# Side-chain swaps in a nanobody designed against Roseospira FlaF

The target was the flagellar protein FlaF from Roseospira: MTPDDASRPTPPSTAEDDATALARVAVVLSSARESGDPVALDSALDLNLYLWVGIRTLVRRPDNALPPEVKDNLLHLSAYVARKCVHERATLDDADIGTLINANLQIAEGLLEGQLGAASAPV

The starting binder was a nanobody (VHH): QVQLQESGGGTVQPGGSLKLSCSAAPEPGLEILMMGWFRQAPGQEREFVAGIEFDGDITYYADSVKGRFTISRDNAMNAVYLQMNSVKAEDTAVYYCAALALGPSGSLASLSPYWGQGTQVTVSS

Folding the sequences together gives this model.
Amino acid sequence: MTPDDASRPTPPSTAEDDATALARVAVVLSSARESGDPVALDSALDLNLYLWVGIRTLVRRPDNALPPEVKDNLLHLSAYVARKCVHERATLDDADIGTLINANLQIAEGLLEGQLGAASAPV
Amino acid sequence: QVQLQESGGGTVQPGGSLKLSCSAAPEPGLEILMMGWFRQAPGQEREFVAGIEFDGDITYYADSVKGRFTISRDNAMNAVYLQMNSVKAEDTAVYYCAALALGPSGSLASLSPYWGQGTQVTVSS
Repeated sequence: MTPDDASRPTPPSTAEDDATALARVAVVLSSARESGDPVALDSALDLNLYLWVGIRTLVRRPDNALPPEVKDNLLHLSAYVARKCVHERATLDDADIGTLINANLQIAEGLLEGQLGAASAPV
Repeated sequence: QVQLQESGGGTVQPGGSLKLSCSAAPEPGLEILMMGWFRQAPGQEREFVAGIEFDGDITYYADSVKGRFTISRDNAMNAVYLQMNSVKAEDTAVYYCAALALGPSGSLASLSPYWGQGTQVTVSS
């Protein structure tokens, strides 16, 4: 290790970690859907619920710096996820599962673009 | 790490009642977001029974137990309770307490589930 590591890449941000978690669960949901295994799907839906409970808790913290519009959107999505993954689980169809997957991927993309968009503006 | 301790299991007659308890002891820096109960009967997959989010006390129930079981928690302690009423033979299972906890970093990547060792509930006539 050199005496000056100032040029070393920084570790991933919290937004990158959160985006990765969302993308992983989207992959698990997609794999369970493709497999046709109802046990795998039940497990994937539980995992997705846990993720969105985490999101809702973090968004509601007083020190969360996200814009109010983004917080409101995430709270509405968390309610949708809870409704589909718990209350309406028995009647889920393929389109519902696709919507859950897409919601995770869109939020993951938004987290990366919000962090990277500000940092990567053209010179 | 979160240590989970279940208690209250035992034998109960059909139509009877039983109350399960679970206490959680998280290591410093971990925050429990949700606790709940799963069950597993011999030859069956483990299934969700009931859960409660700590923020807002939002509860969830499997269809098979709605109206018969009630989950609650103690605000002063990391503890949850499952009140089992009108029990049926099909409720016979090992009941596992579970907790979802956020790690010290506070990121979603630090979310982890934790499981208890289980407590036996037997419904016998």

The site was a mostly helical face of FlaF, with nonpolar patches around Y50, V53 and L58, acidic D17, D18 and D46, and basic R56, R60 and R61. Numbering runs sequentially along each chain, with no antibody scheme, and every swap refers to the binder. All structures and binding effects here are model predictions and may differ from what experiments would show.

## 1. S107A/L108V

In CDR3, S107 grazed FlaF T14, D17 and D18, while L108 hydrogen-bonded to FlaF D18 through the backbone and lay against its L51, G54, I55 and L58. The mutant looked like a large step backward in predicted binding. No reliable pose emerged, so the lost hydroxyl and the shorter side chain could not be judged separately.

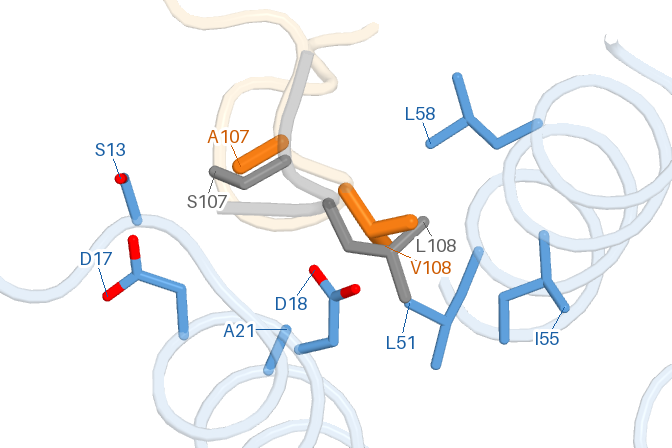
S107A/L108V near FlaF D18, L51 and I55, with old side chains gray, new ones orange and target residues blue. Dashes in these pictures mark polar contacts in a single prediction; the text follows the consensus of the predictions, so the two can differ.

## 2. D55G/L100W

D55 in CDR2 formed a salt bridge with FlaF R60, and L100 in CDR3 rested on FlaF Y50. The swaps gave a looser predicted binder than the best design so far. W100 still met FlaF Y50, as did binder F38, but G55 hardly reached the arginine. Losing that charge pair may have contributed, as may the bulk of tryptophan.

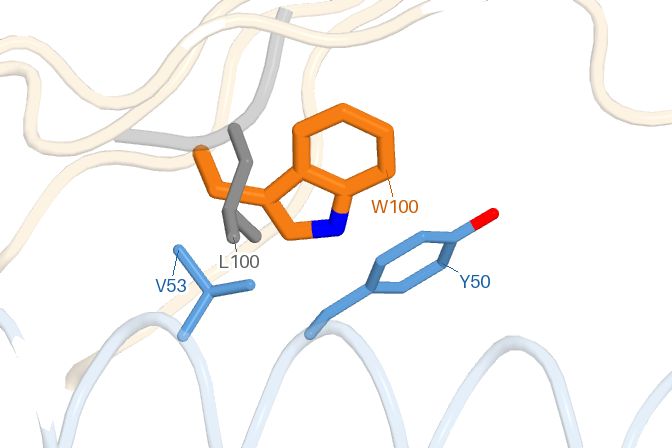
L100W beside FlaF Y50 and V53.

## 3. E53D/I58S

In CDR2, E53 lay on FlaF V53 and paired with FlaF R56, which I58 brushed. The resulting binder was predicted to be far weaker. It could not be placed with confidence. Both side chains had shrunk, possibly leaving too little surface against this helix.

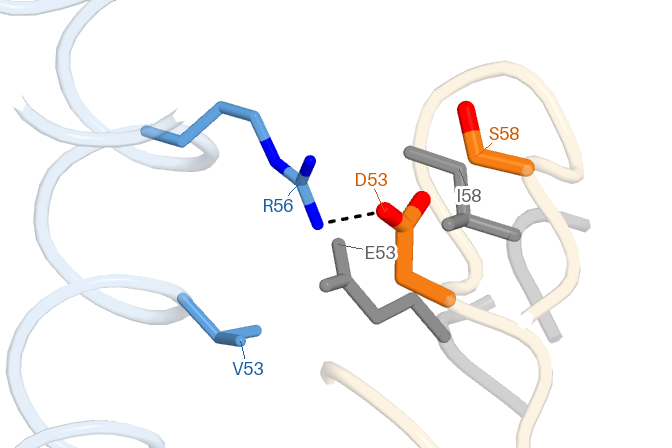
E53D/I58S beside FlaF V53 and R56.

## 4. G29D/L30F/E53I/S112A

Of these residues, only E53 had steady contacts, with FlaF V53 and R56. Following the swaps, predicted binding was about unchanged, and the starting design was retained. I53 kept the nonpolar contact, while binder D55 took over the salt bridge to FlaF R56, perhaps offsetting the lost charge. The other new residues stayed clear of the target.

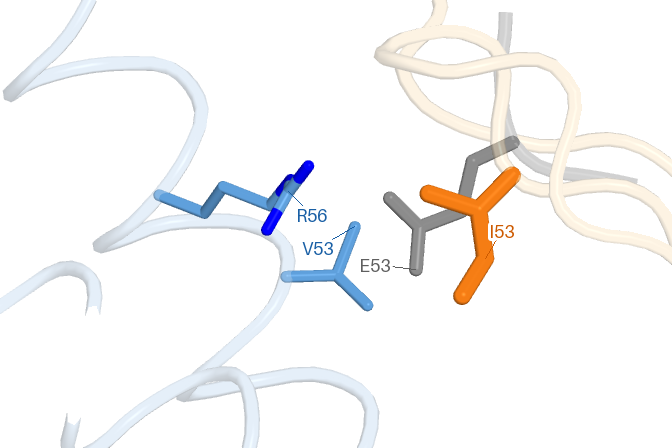
E53I beside FlaF V53 and R56.

## 5. L33F/Y60N/L100S/L108I

L33 in CDR1 touched FlaF T57, and Y60 in CDR2 covered FlaF L49 and V86. L100 sat on FlaF Y50, and L108 on the patch around FlaF I55. With these swaps, predicted recognition deteriorated sharply. The model found no dependable pose. Small polar residues at 60 and 100 plausibly removed needed packing, though no swap was isolated.

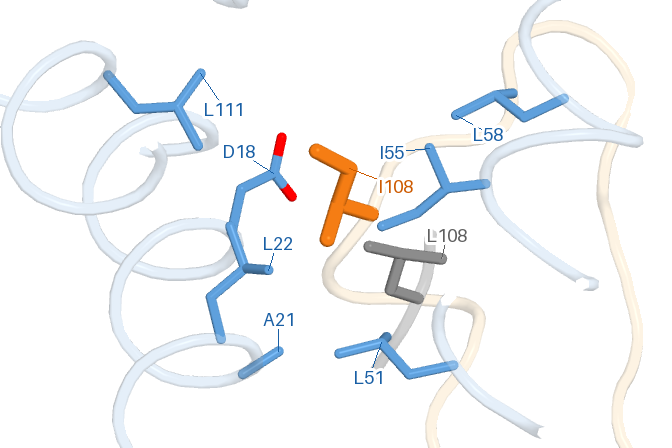
L108I among FlaF D18, L51, I55 and L58.

## 6. Y60R

Binder Y60 lay against FlaF L49 and V86. The mutant looked like an improvement in predicted binding and became the best design so far. The new arginine kept contact with FlaF V86 and formed a salt bridge with FlaF D46. That pairing probably outweighed both the nearby positive charge of FlaF R89 and the loss of the bridge between binder D55 and FlaF R60.

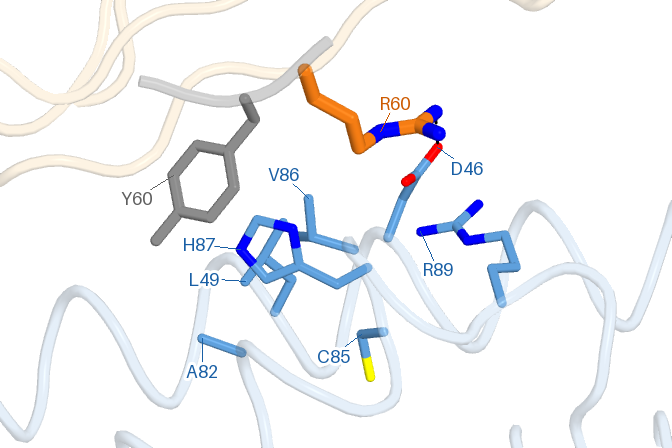
Y60R among FlaF D46, L49, V86 and R89.

## 7. I58Y/R60V/L102V/G106D

Binder I58 now touched FlaF A82, and binder R60 paired with FlaF D46. In CDR3, L102 rested on FlaF T57 and L58, and G106 skimmed FlaF L58 and R61. The swaps made the binder much looser in the prediction. The pose shifted, and neither valine held a steady contact. Y58 reached FlaF R56 and D106 paired with FlaF R61, but these gains apparently did not cover the losses.

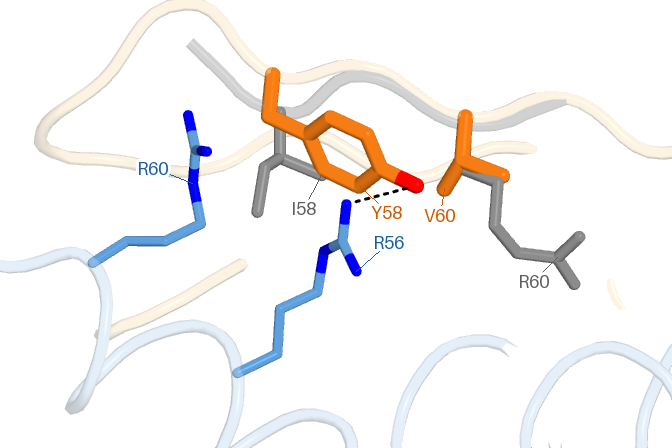
I58Y/R60V near FlaF R56 and R60, with the earlier binder superimposed on the variant's pose.

## 8. E53Y/R60V/L102E/S107A

Binder E53 and R60 paired with FlaF R56 and D46, respectively. L102 lay on FlaF T57 and L58, and S107 hydrogen-bonded to FlaF D18. The result was a far weaker predicted binder than the best design so far. No convincing pose remained, perhaps because the swaps stripped away polar pairings while putting a charge beside nonpolar FlaF L58.

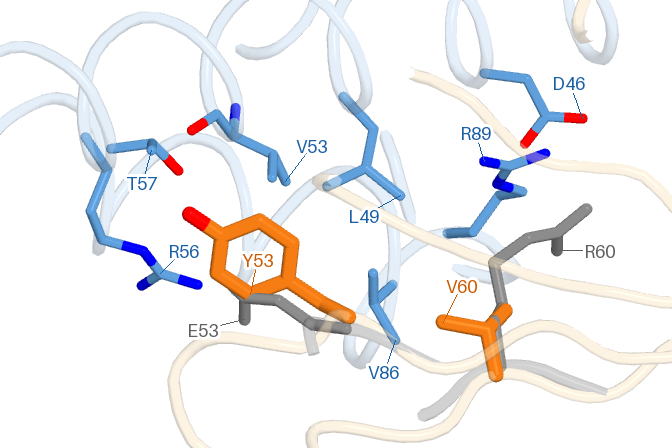
E53Y/R60V superimposed on the earlier pose, near FlaF D46, V53 and R56.

## 9. L33N/L100I/L102S/S105Y

Binder L33 touched FlaF V53 and T57, L100 touched FlaF Y50, and L102 touched FlaF T57 and L58. S105 had no steady partner. Following the swaps, modelled binding was severely impaired. In a shifted pose, N33 lost FlaF V53 and S102 lost FlaF T57, while I100 kept its contact and Y105 found none. Trading leucines for polar residues probably weakened the central packing.

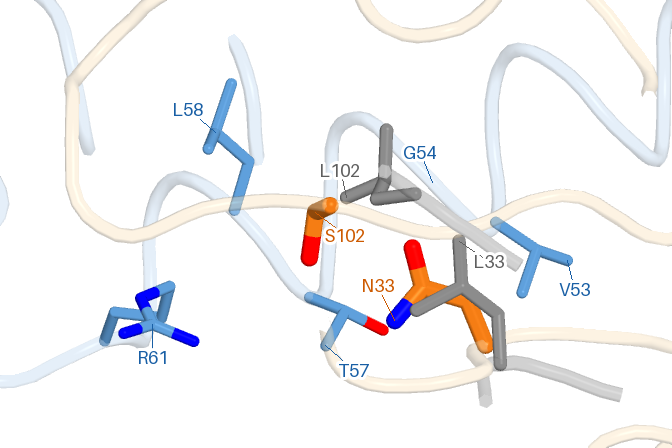
L33N/L102S beside FlaF V53, T57 and L58.

## 10. L33F/E53D

Binder L33 lay on FlaF V53 and T57, and binder E53 met FlaF V53 and R56. Predicted recognition improved, making this the best design so far. F33 also covered FlaF G54, where the absence of a side chain may leave room for a ring. D53 lost the valine contact but kept its salt bridge, and binder D55 paired with FlaF R56 and R60. Both swaps had appeared in much weaker predicted binders, so their companions evidently mattered.

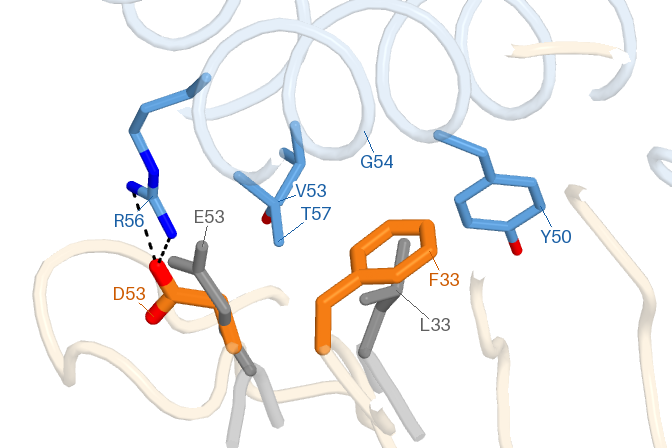
L33F/E53D beside FlaF V53, G54, R56 and T57.

## 11. M34F/D55E/R60Y/P113L

M34 in CDR1 touched FlaF Y50 and V53, D55 paired with FlaF R56 and R60, and binder R60 paired with FlaF D46. P113 had no lasting contact. The mutant looked like a major setback for predicted binding. Its pose was uncertain. Reversing the arginine gain of design 6 may have contributed, but seems insufficient alone, since the starting design had docked with tyrosine there.

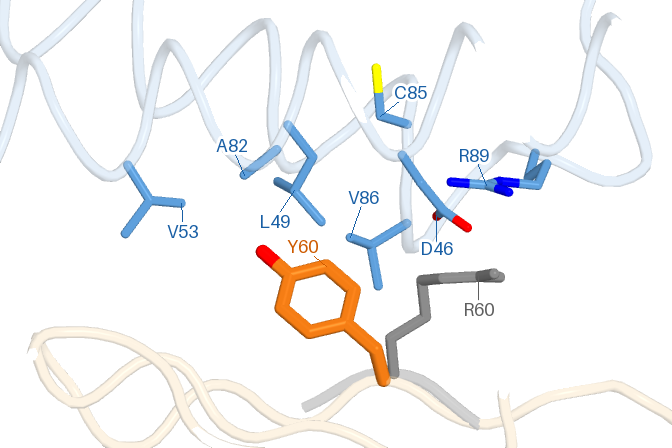
R60Y superimposed on the earlier pose, near FlaF D46, V86 and R89.

## 12. M34F/D53E/L108V/L111S

Binder M34 lay on FlaF Y50 and V53, and D53 paired with FlaF R56. L108 spanned FlaF D18, A21, L51, G54, I55 and L58, while L111 brushed FlaF Y50 and L51. The swaps gave a tighter predicted binder, which became the best design so far.

F34 rested on FlaF Y50. The longer E53 regained FlaF V53 and bridged FlaF R56 and R60, whose salt bridges to binder D55 were lost. V108 gave up FlaF A21 and L58 but kept its backbone hydrogen bond to FlaF D18, and binder A109 added another. S111 had no steady contact. Glutamate's reach and a closer backbone fit may have helped, though no single swap could be credited.

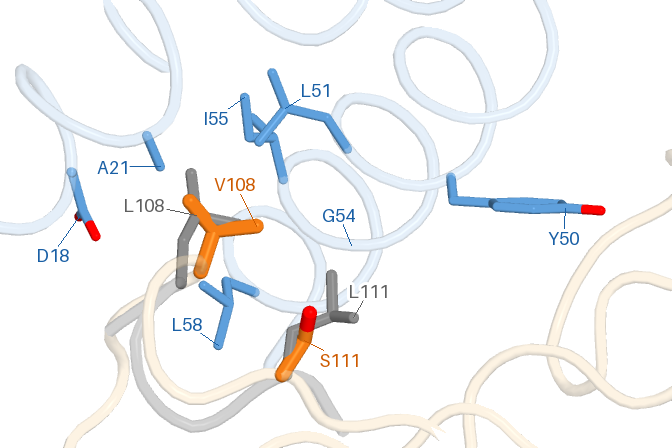
L108V/L111S near FlaF D18, Y50, L51 and I55.

## 13. F34L/R60Y/L102R/V108L

Binder F34 touched FlaF Y50, binder R60 paired with FlaF D46, L102 lay on FlaF T57 and L58, and V108 sat by FlaF D18 and I55. The resulting binder was predicted to be far looser. No trustworthy pose was found. The lost salt bridge and a positive charge introduced near FlaF R61 were plausible causes.

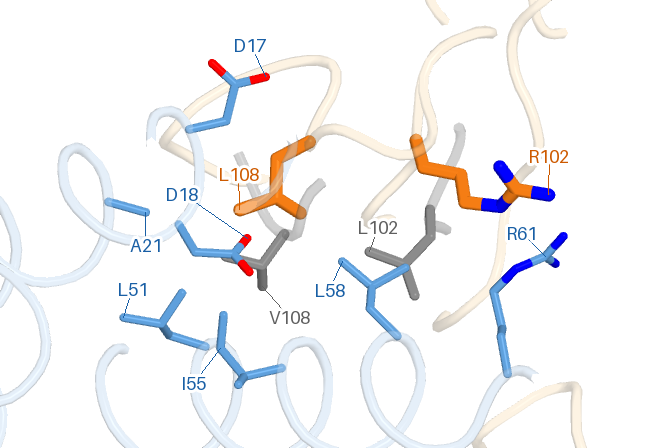
L102R/V108L near FlaF D18, I55, L58 and R61.

## 14. E53L/V108L

Binder E53 bridged FlaF R56 and R60, and V108 lay against FlaF D18, L51, G54 and I55. Following the swaps, predicted binding fell steeply. The binder adopted a different pose, with L53 on FlaF A26, V27 and L105, and binder L108 grazing FlaF T20 and R24. The missing charge may have mattered more here than in design 4, where D55 stood in, but the cause remained unclear.

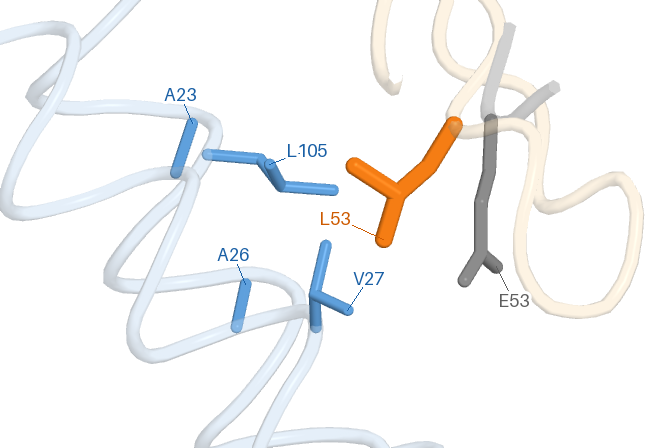
E53L near FlaF A26, V27 and L105, with the earlier binder superimposed on the variant's pose.

## 15. E31K/F33G/L100Y/S107G

E31 in CDR1 paired with FlaF R61, F33 covered FlaF V53, G54 and T57, and L100 touched FlaF Y50. S107 met FlaF T14 and hydrogen-bonded to FlaF D18. With these swaps, predicted recognition deteriorated. K31 reached FlaF T57, G33 made only faint contact, Y100 stayed on FlaF Y50, and the G107 backbone bonded to FlaF S13. Losing the salt bridge, ring and hydroxyl together probably outweighed the new contacts.

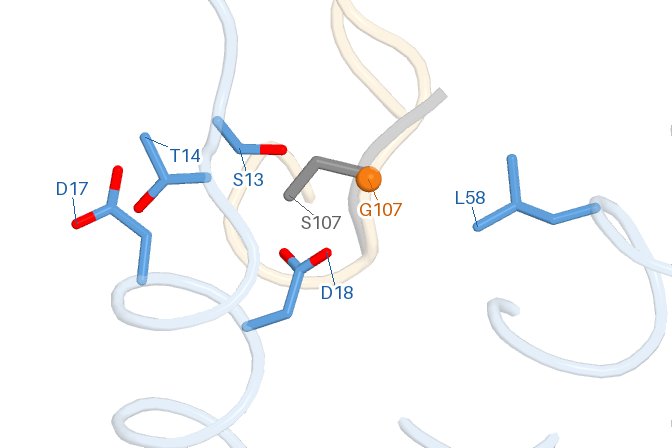
S107G near FlaF S13, T14 and D18.

## 16. A101S

A101 in CDR3 had no steady contact with FlaF. The mutant looked essentially neutral for predicted binding, so design 12 was retained. S101 also stayed off the target, which probably explained the tolerance, although binder L102 and G103 gained contacts with FlaF G54 and R61, respectively.

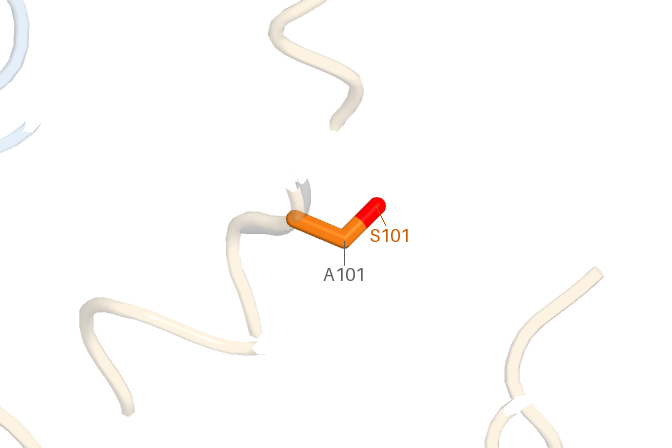
A101S, with no FlaF residue close enough to be drawn.

## 17. F33D/S107Y

Binder F33 covered FlaF V53, G54 and T57, and S107 touched FlaF T14 and bonded to FlaF D18. The swaps made the binder much looser in the prediction. It had no well-defined pose. Aspartate probably suited the uncharged patch poorly, and tyrosine may have been too large for the serine's place.

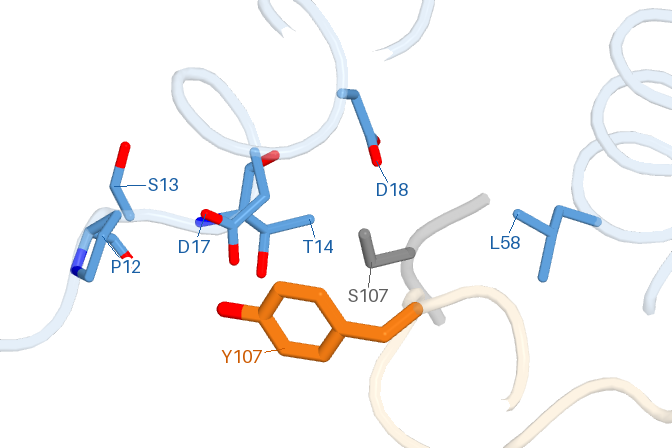
S107Y superimposed on the earlier pose, near FlaF T14, D17 and D18.

## The final design and what FlaF favored

Design 12 was the best overall, with a confidently modelled interface and far better predicted binding than the start. It carried L33F/M34F/Y60R/L108V/L111S, with position 53 back at glutamate: QVQLQESGGGTVQPGGSLKLSCSAAPEPGLEIFFMGWFRQAPGQEREFVAGIEFDGDITRYADSVKGRFTISRDNAMNAVYLQMNSVKAEDTAVYYCAALALGPSGSVASSSPYWGQGTQVTVSS

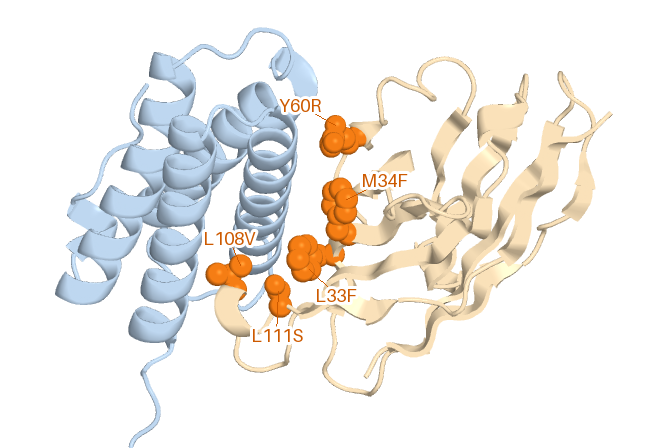
The final complex, with FlaF pale blue, the binder pale orange and side chains that differ from the start as orange spheres.

The predictions favored a nonpolar center. Binder F33 covered FlaF V53, G54 and T57, F34 and L100 met FlaF Y50, and L102 lay on FlaF T57 and L58. Binder position 108 suited valine or leucine against FlaF L51 and I55, depending on the other residues. Beside it, a small hydroxyl at 107 and the backbone at 108 and 109 engaged FlaF D18.

Around that center, the predictions favored complementary charges: arginine at binder 60 for FlaF D46, and acids at binder 31, 53 and 57 facing FlaF R61, R60 and R56. Y60R was the only gain traced to a single swap.

The predictions argued against removing that arginine, placing glycine or polar residues at 33, or replacing L100, L102 or S107. Those changes were always made alongside others, so their individual costs remained uncertain.